# Editing a nanobody against arsenate reductase

Target, bacterial arsenate reductase: MTITFYCYPKCGTCRKAKNWFDTNGVGFVEHHIVEDTPSKALVKELIERSELDIKKFFNTSGQKYRELNLKDKLNDMTFDEKLDVLTSDGMLMKRPLTFDENHVTVGFKEAQFEQTWK

Starting nanobody, numbered sequentially along the chain: QVQLVETGGGLVQPGGSLRLSCTASGFTVNDYTMNWVRQAPGKGLEWLSLILPRVDITSYADSVKGRFTISRDNAKNTLYLQMNSLQPDDTAVYFCARSKGNKLEGSLRLLDHWGQGTQVTVSS

Here is the predicted structure of the unmutated complex.
């Protein structure tokens, strides 16, 4: 059961998640969320598996999100349209994005990581 | 057969405006990322703008941001570039082009089908 971890190296939240993995002896495979952005098909599967609303996968506090005025535009889009926008630029994706064959987490909360990845 | 045909080029005075059109056949413009690119005399290709499929999310090169606007009319299967505040250094052949992917960052490398171009000349 290999844990896959998409992150942005300069992201403080991603560093916290990596420190948690290291401290708890949990292995993972790392990908750069911008240079190696997960595909539309993969992200669709992760959203469905998570049962979270797709908006939870957007980096809503990010500069790219604000520059595109997505706060005012997303509610008018279909799921597929939101998915296209989400996967068009990895800077739009909330990180870290962490998954294995059964589970998905978005962002880092220690309690959630303890329940999910330990 | 995929075709892109640009129209609307011409001679315009500095400070003027011009709207370019790009009519597509063999595919639906709304299903692809569409781009505008230009080539000034004696210069290389310069990517200008793109619009994502099905949504009005756009991106612009810094050189044209605020002056140029990309849009599309799905009923006419046509892409537009509205160009305002034109200056002599905007003189170029303007191309529309289709992307292979849905990336928001413009890249000439991703462009798989091009029109023949239309000349825009900004001169007194």
């Amino acid at each position: 059961m290999t844990i896959t971890f998409y992150c942005y190296p300069k992201c403080g939240t991603c560093r916290k998640a990596k420190n948690w993995f290291d401290t708890n002896g949990v292995g993972f495979v790392e990908h750069h969320i911008v240079e190696d952005t997960p595909s539309k098909a993969l992200v669709k599967e992760l959203i469905e598996r998570s049962e979270l609303d797709i908006k939870k996968f957007f980096n809503t506090s990010g500069q790219k999100y604000r520059e595109l005025n997505l706060k005012d535009k997303l509610n008018d889009m279909t799921f597929d349209e939101k998915l296209d926008v989400l996967t068009s630029d990895g800077m739009l994706m909330k990180r870290p994005l962490t998954f294995d064959e059964n589970h998905v987490t978005v962002g880092f909360k220690e309690a959630q990581f303890e329940q999910t990845w330990k | 057969q995929v075709q892109l045909v640009e129209t609307g080029g011409g001679l315009v005075q500095p400070g003027g405006s011009l709207r370019l059109s790009c009519t597509a056949s063999g595919f639906t413009v709304n299903d692809y990322t569409m781009n505008w690119v230009r080539q000034a005399p004696g210069k290389g290709l310069e990517w200008l703008s793109l619009i994502l499929p099905r949504v009005d999310i756009t991106s612009y090169a810094d050189s044209v941001k605020g002056r140029f606007t990309i849009s599309r009319d799905n009923a006419k299967n046509t892409l537009y570039l509205q160009m305002n505040s034109l200056q002599p250094d905007d003189t170029a052949v303007y191309f529309c082009a289709r992307s292979k992917g849905n990336k928001l960052e413009g890249s000439l490398r991703l462009l798989d089908h091009w029109g023949q171009g239309t000349q825009v000349t900004v001169s007194s």

All structures and binding changes were computed, not measured at the bench.

1. The first candidate carried D56I and I57W in CDR2. Binder Asp56 had grazed target Lys73, while Ile57 rested against target Leu68 and Met77. The predicted effect was strongly unfavorable for binding. No reliable pose emerged, perhaps because tryptophan was too bulky for that hydrophobic patch.

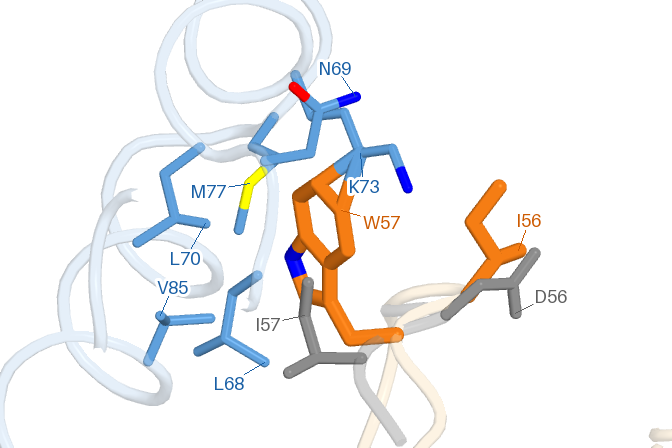
I57W and D56I near target Leu68, Lys73 and Met77, with old side chains gray, new ones orange and target residues blue. In every panel, a dashed line is a polar contact in that particular model; only those that persist from model to model count as bonds in the text.

2. Next came R54K, K103V and L104F. In CDR2, Arg54 had formed salt bridges with target Asp80 and Asp84. In CDR3, Lys103 had brushed target Thr37, Thr87 and Ser88, while Leu104 lay against target Leu68, Ser88 and Asp89. With these edits, we saw looser predicted binding. The placement was uncertain, leaving the cause open.

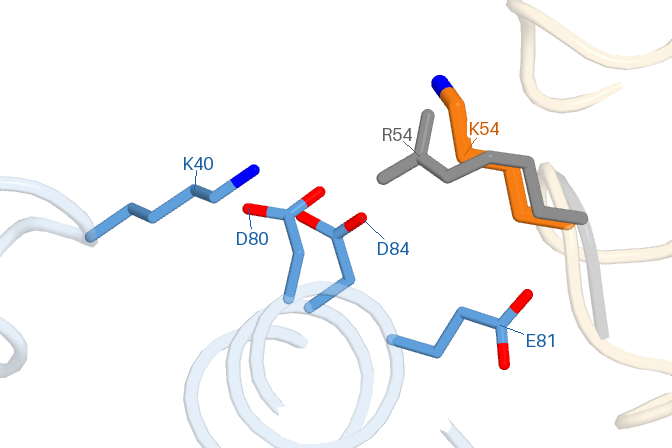
R54K, overlaid on the earlier pose, near target Lys40, Asp80, Glu81 and Asp84.

3. L52N, N102H and L104E altered Leu104 along with Leu52, which had skimmed target Val85 and Ser88, and Asn102, which had hydrogen-bonded to target Asp84. Modelled binding was much lower, with no dependable pose. Glutamate plausibly suited neither the target's nonpolar Leu68 nor its acidic Asp89.

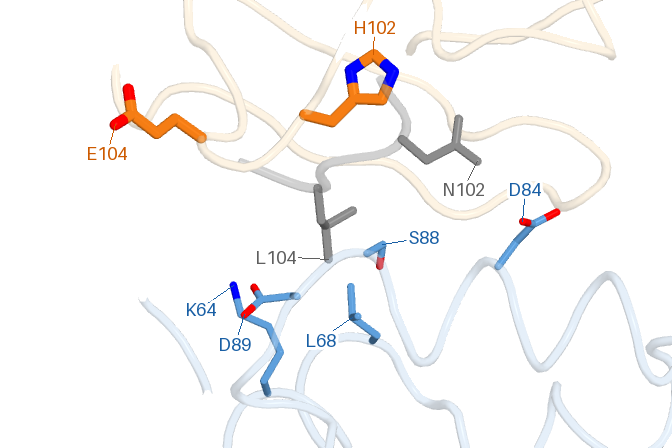
L104E and N102H, overlaid on the earlier pose, near target Leu68, Asp84 and Asp89.

4. R54K, T58F and L104Y replaced the binder's salt-bridging arginine, its CDR3 leucine and Thr58, which had lightly touched target Leu68. The computed consequence was that binding worsened sharply. No pose was trustworthy, though the aromatic rings may have crowded target Leu68.

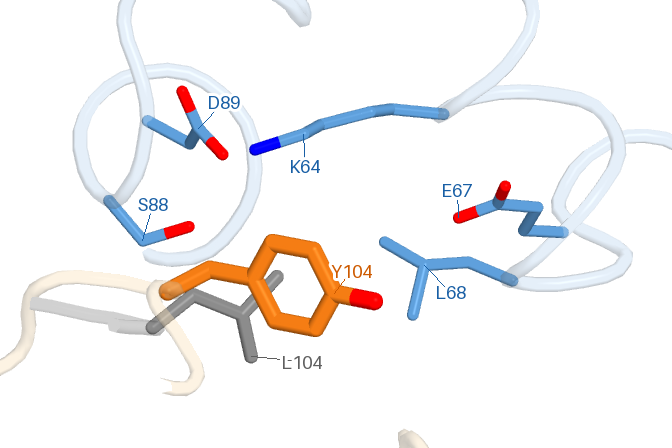
L104Y near target Leu68, Ser88 and Asp89.

5. V55D and D56A changed Val55, which had nestled against target Met77 and Glu81, and Asp56, beside target Lys73. Predicted affinity declined steeply, and no clear pose remained. A carboxylate at 55 would probably lose hydrophobic contact and repel the target's glutamate.

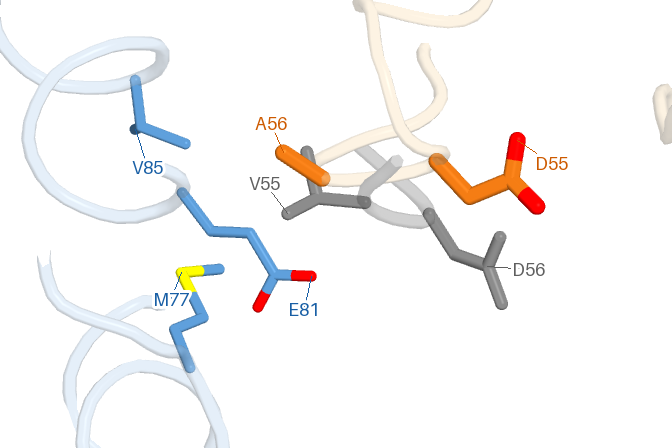
V55D and D56A near target Met77, Glu81 and Val85.

6. N102H and K103N replaced the binder asparagine bonded to target Asp84 and the lightly engaged lysine next to it. The modelled effect on binding was very unfavorable. Without a reliable pose, the contacts could not explain why.

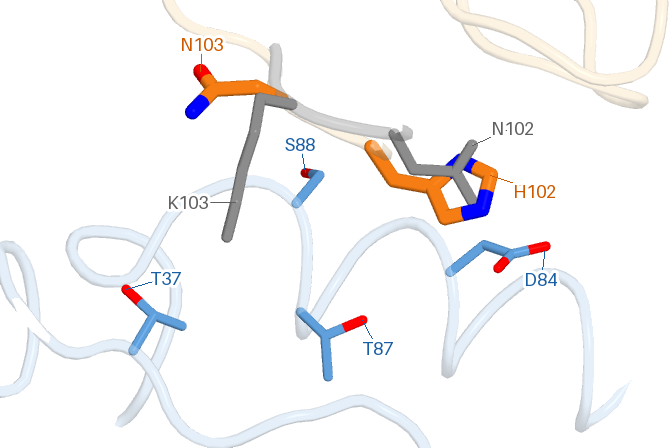
N102H and K103N near target Asp84, Thr87 and Ser88.

7. R54Y and N102S changed two polar partners of target Asp84. Introducing them gave far looser predicted binding. The pose was uncertain, but tyrosine cannot form arginine's salt bridges, and serine may have been too short to keep the hydrogen bond.

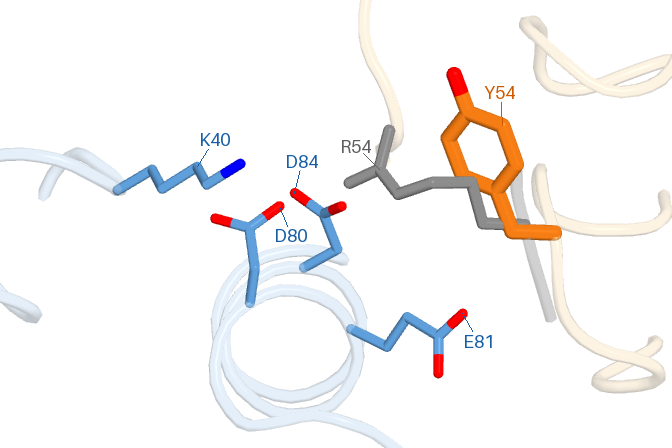
R54Y near target Asp80, Glu81 and Asp84.

8. I57Y and L104N replaced both aliphatic side chains that had leaned on target Leu68. For this pair, computed binding was much lower. No convincing pose formed, possibly because neither a bulky phenol nor a polar amide covered that leucine well.

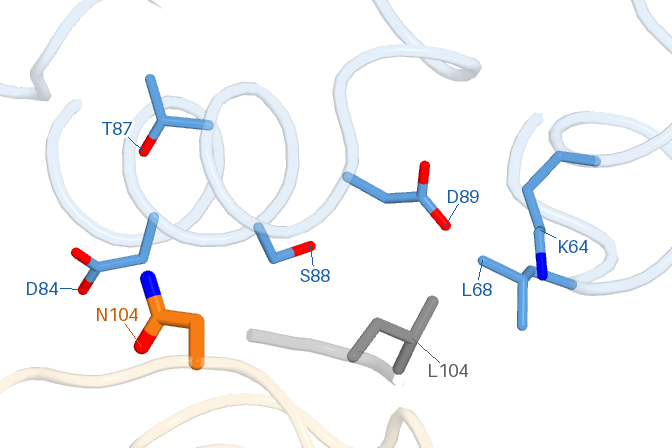
L104N, overlaid on the earlier pose, near target Leu68, Ser88 and Asp89.

9. V29F, P53K and I57V were made with the starting design still the template. Val29 in CDR1 and Pro53 in CDR2 had lacked persistent contacts, while Ile57 had touched target Leu68 and Met77. Predicted binding improved, and this candidate became the template. Phe29 made no steady contact, Lys53 just reached target Asp84, and Val57 kept only target Leu68. Binder Asn102 lost its hydrogen bond, but Arg54 no longer sat near target Lys40. Reduced charge repulsion may have helped, although no edit was isolated.

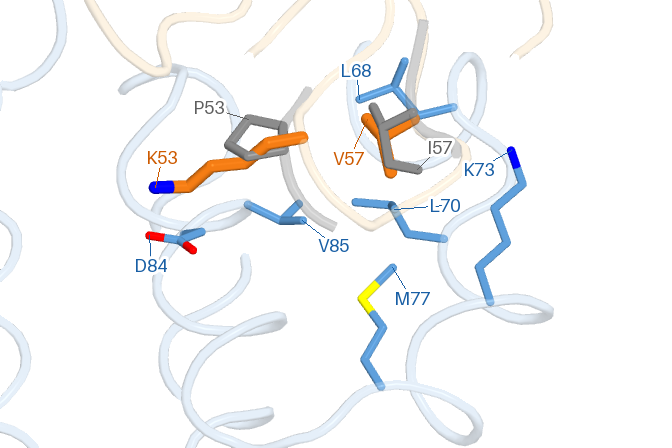
I57V and P53K near target Leu68, Met77 and Asp84.

10. R54Y and L104Q went into the new template, where Arg54 still paired with target Asp80 and Asp84, and Leu104 kept its original contacts. Expected affinity declined greatly, with no secure pose. Losing salt bridges and nonpolar packing together was a likely cause.

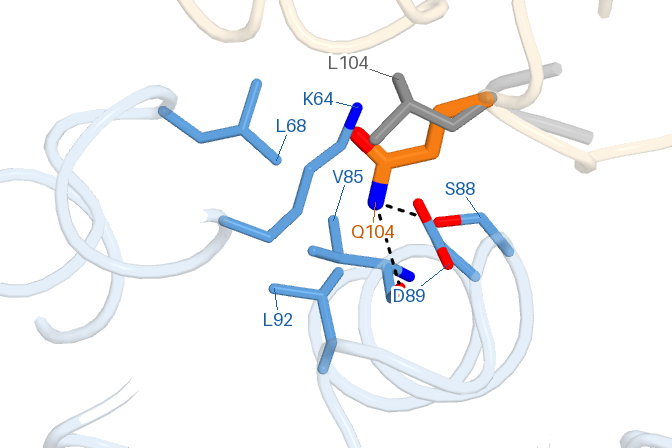
L104Q near target Leu68, Ser88 and Asp89.

11. D56I, T58S and N102Y followed. Asp56 had a backbone hydrogen bond with target Lys73, Thr58 grazed target Leu68, and Asn102 brushed target Asp84 and Ser88. The predicted effect was highly unfavorable for binding. The placement was unresolved, and those modest contacts offered no clear explanation.

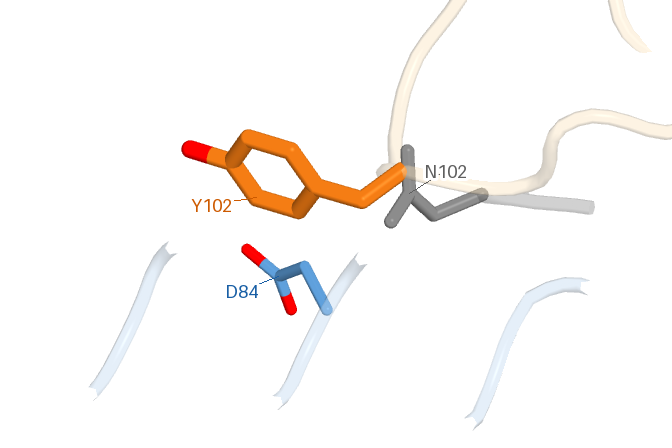
N102Y beside target Asp84.

12. K53Y, N102R and L104N changed two binder residues at the edge of target Asp84, plus the leucine against target Leu68. With these introduced, modelled binding was far looser and no pose was reliable. As in candidate 8, asparagine may have been a poor substitute for leucine's hydrophobic surface.

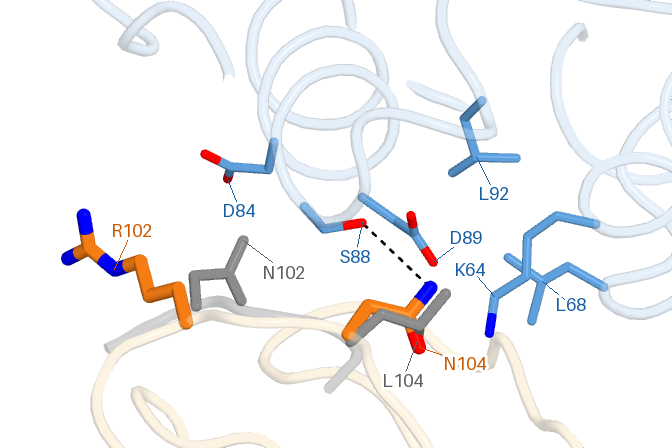
L104N and N102R near target Leu68, Asp84 and Ser88.

13. R54N and D56W replaced the arginine bridging target Asp80 and Asp84 and the aspartate beside target Lys73. Predicted binding was much lower. Trp56 kept the backbone hydrogen bond and spread over target Asp76, Met77 and Glu81, while Val55 lost its hold on the latter two. Asn54 only grazed target Glu81, and Lys103 lost a hydrogen bond to target Thr87. Binder Lys53 gained a salt bridge with target Asp84 but neared target Lys40. The new contacts apparently could not repay those displaced.

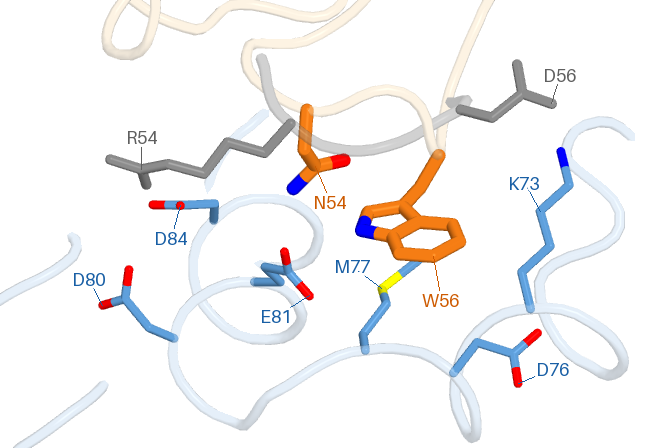
D56W and R54N near target Lys73, Met77, Glu81 and Asp84.

14. G101D and L110R changed two CDR3 residues with no lasting target contact. The computed consequence was that binding improved, and both edits joined the template. Neither new residue contacted the target steadily, yet binder Leu52 now pressed on target Ser88, and Lys53 on target Asp84, despite nearing target Lys40. The effect was presumably indirect, perhaps through loop conformation.

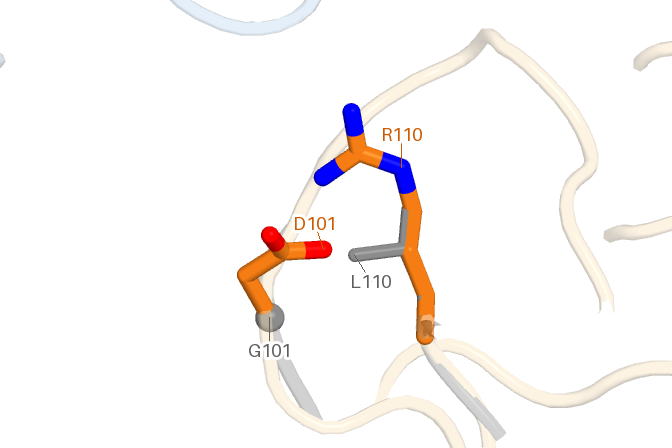
G101D and L110R, with no target residue close enough to draw.

15. R54H and T58N were made in this template, where Arg54 lay against target Glu81 and Thr58 skimmed target Leu68. Predicted affinity declined. Both replacements kept those contacts, but binder Lys53 stopped packing against target Asp84. A mostly neutral histidine may also have suited this acidic surface less well.

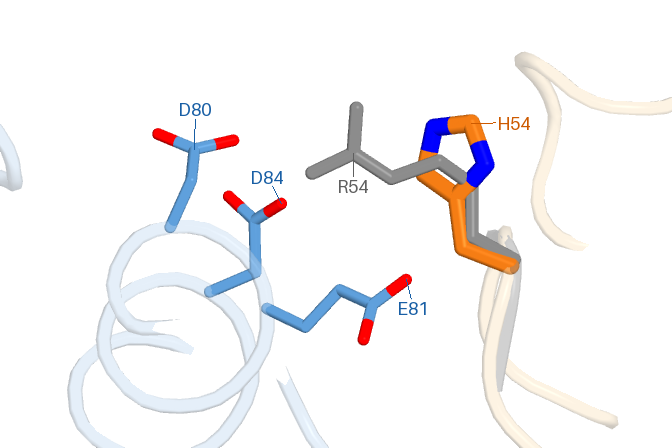
R54H near target Asp80, Glu81 and Asp84.

16. V55Y and L104H put rings in place of Val55, on target Met77 and Glu81, and Leu104, on target Leu68, Ser88 and Asp89. The modelled effect was strongly unfavorable for binding. No dependable pose emerged, perhaps because one or both sites needed a compact aliphatic side chain.

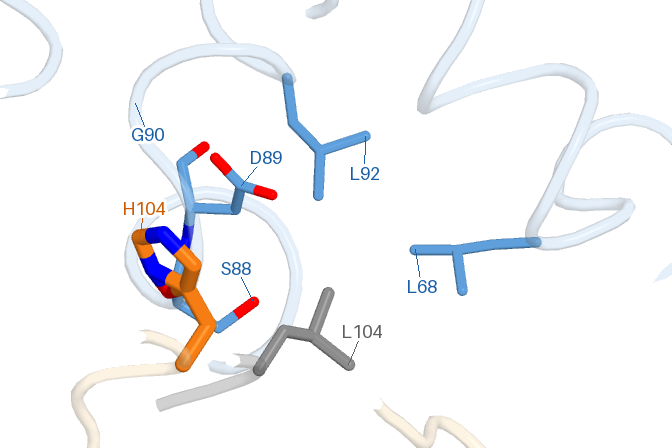
L104H near target Leu68, Ser88 and Asp89.

17. K53P and V57I restored two starting residues, alongside R109E in CDR3. Lys53 had packed and formed a salt bridge with target Asp84, Val57 had touched target Leu68, and Arg109 had no steady partner. We saw far looser predicted binding. Ile57 regained target Met77, but Pro53 made no lasting contact and Leu52 lost its packing against target Ser88. Losing the salt bridge probably mattered, though the other edits could have contributed.

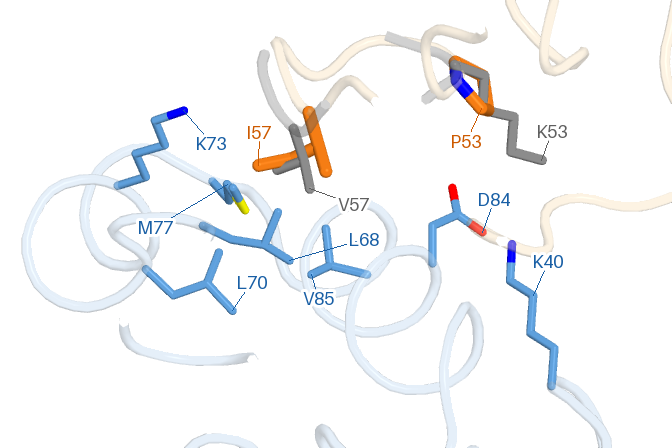
V57I and K53P near target Leu68, Met77 and Asp84.

The best design was candidate 14, carrying V29F, P53K, I57V, G101D and L110R. It had a confidently modelled interface and was predicted to bind far better than the starting nanobody.

Its sequence: QVQLVETGGGLVQPGGSLRLSCTASGFTFNDYTMNWVRQAPGKGLEWLSLILKRVDVTSYADSVKGRFTISRDNAKNTLYLQMNSLQPDDTAVYFCARSKDNKLEGSLRRLDHWGQGTQVTVSS

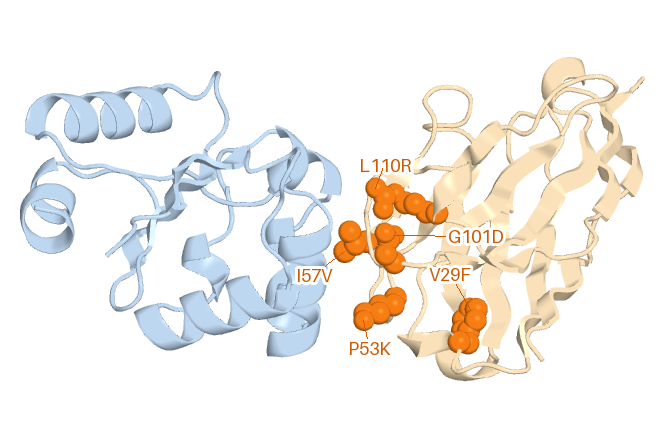
The final complex, with the target pale blue, the binder pale orange and side chains that differ from the start as orange spheres.

The predictions favored a binder that gripped the target's helical surface and adjoining loops through CDR2 residues 52–57 and CDR3 residues 103 and 104. Aliphatic side chains supplied much of the packing: Leu52 on target Val85 and Ser88, Val55 on target Met77 and Glu81, and Val57 and Leu104 on target Leu68. Leu104 also lay against target Ser88 and Asp89, sharing a backbone-to-backbone hydrogen bond with the serine.

Against the acidic patch they favored positive charge, with binder Lys53 paired with target Asp84 and Arg54 against target Glu81. Hydrogen bonds from Asp56 to target Lys73 and from Lys103 to the backbone of target Thr87 completed the interface. Positions outside it also appeared worth exploring, given the joint gain from G101D and L110R.

The predictions disfavored candidates with polar or aromatic replacements for Leu104, aromatic rings at 55–58, an acid at 55, or substitutions at Arg54, Asp56 or Asn102. Every candidate combined several edits, so these preferences remain inferences about the individual positions.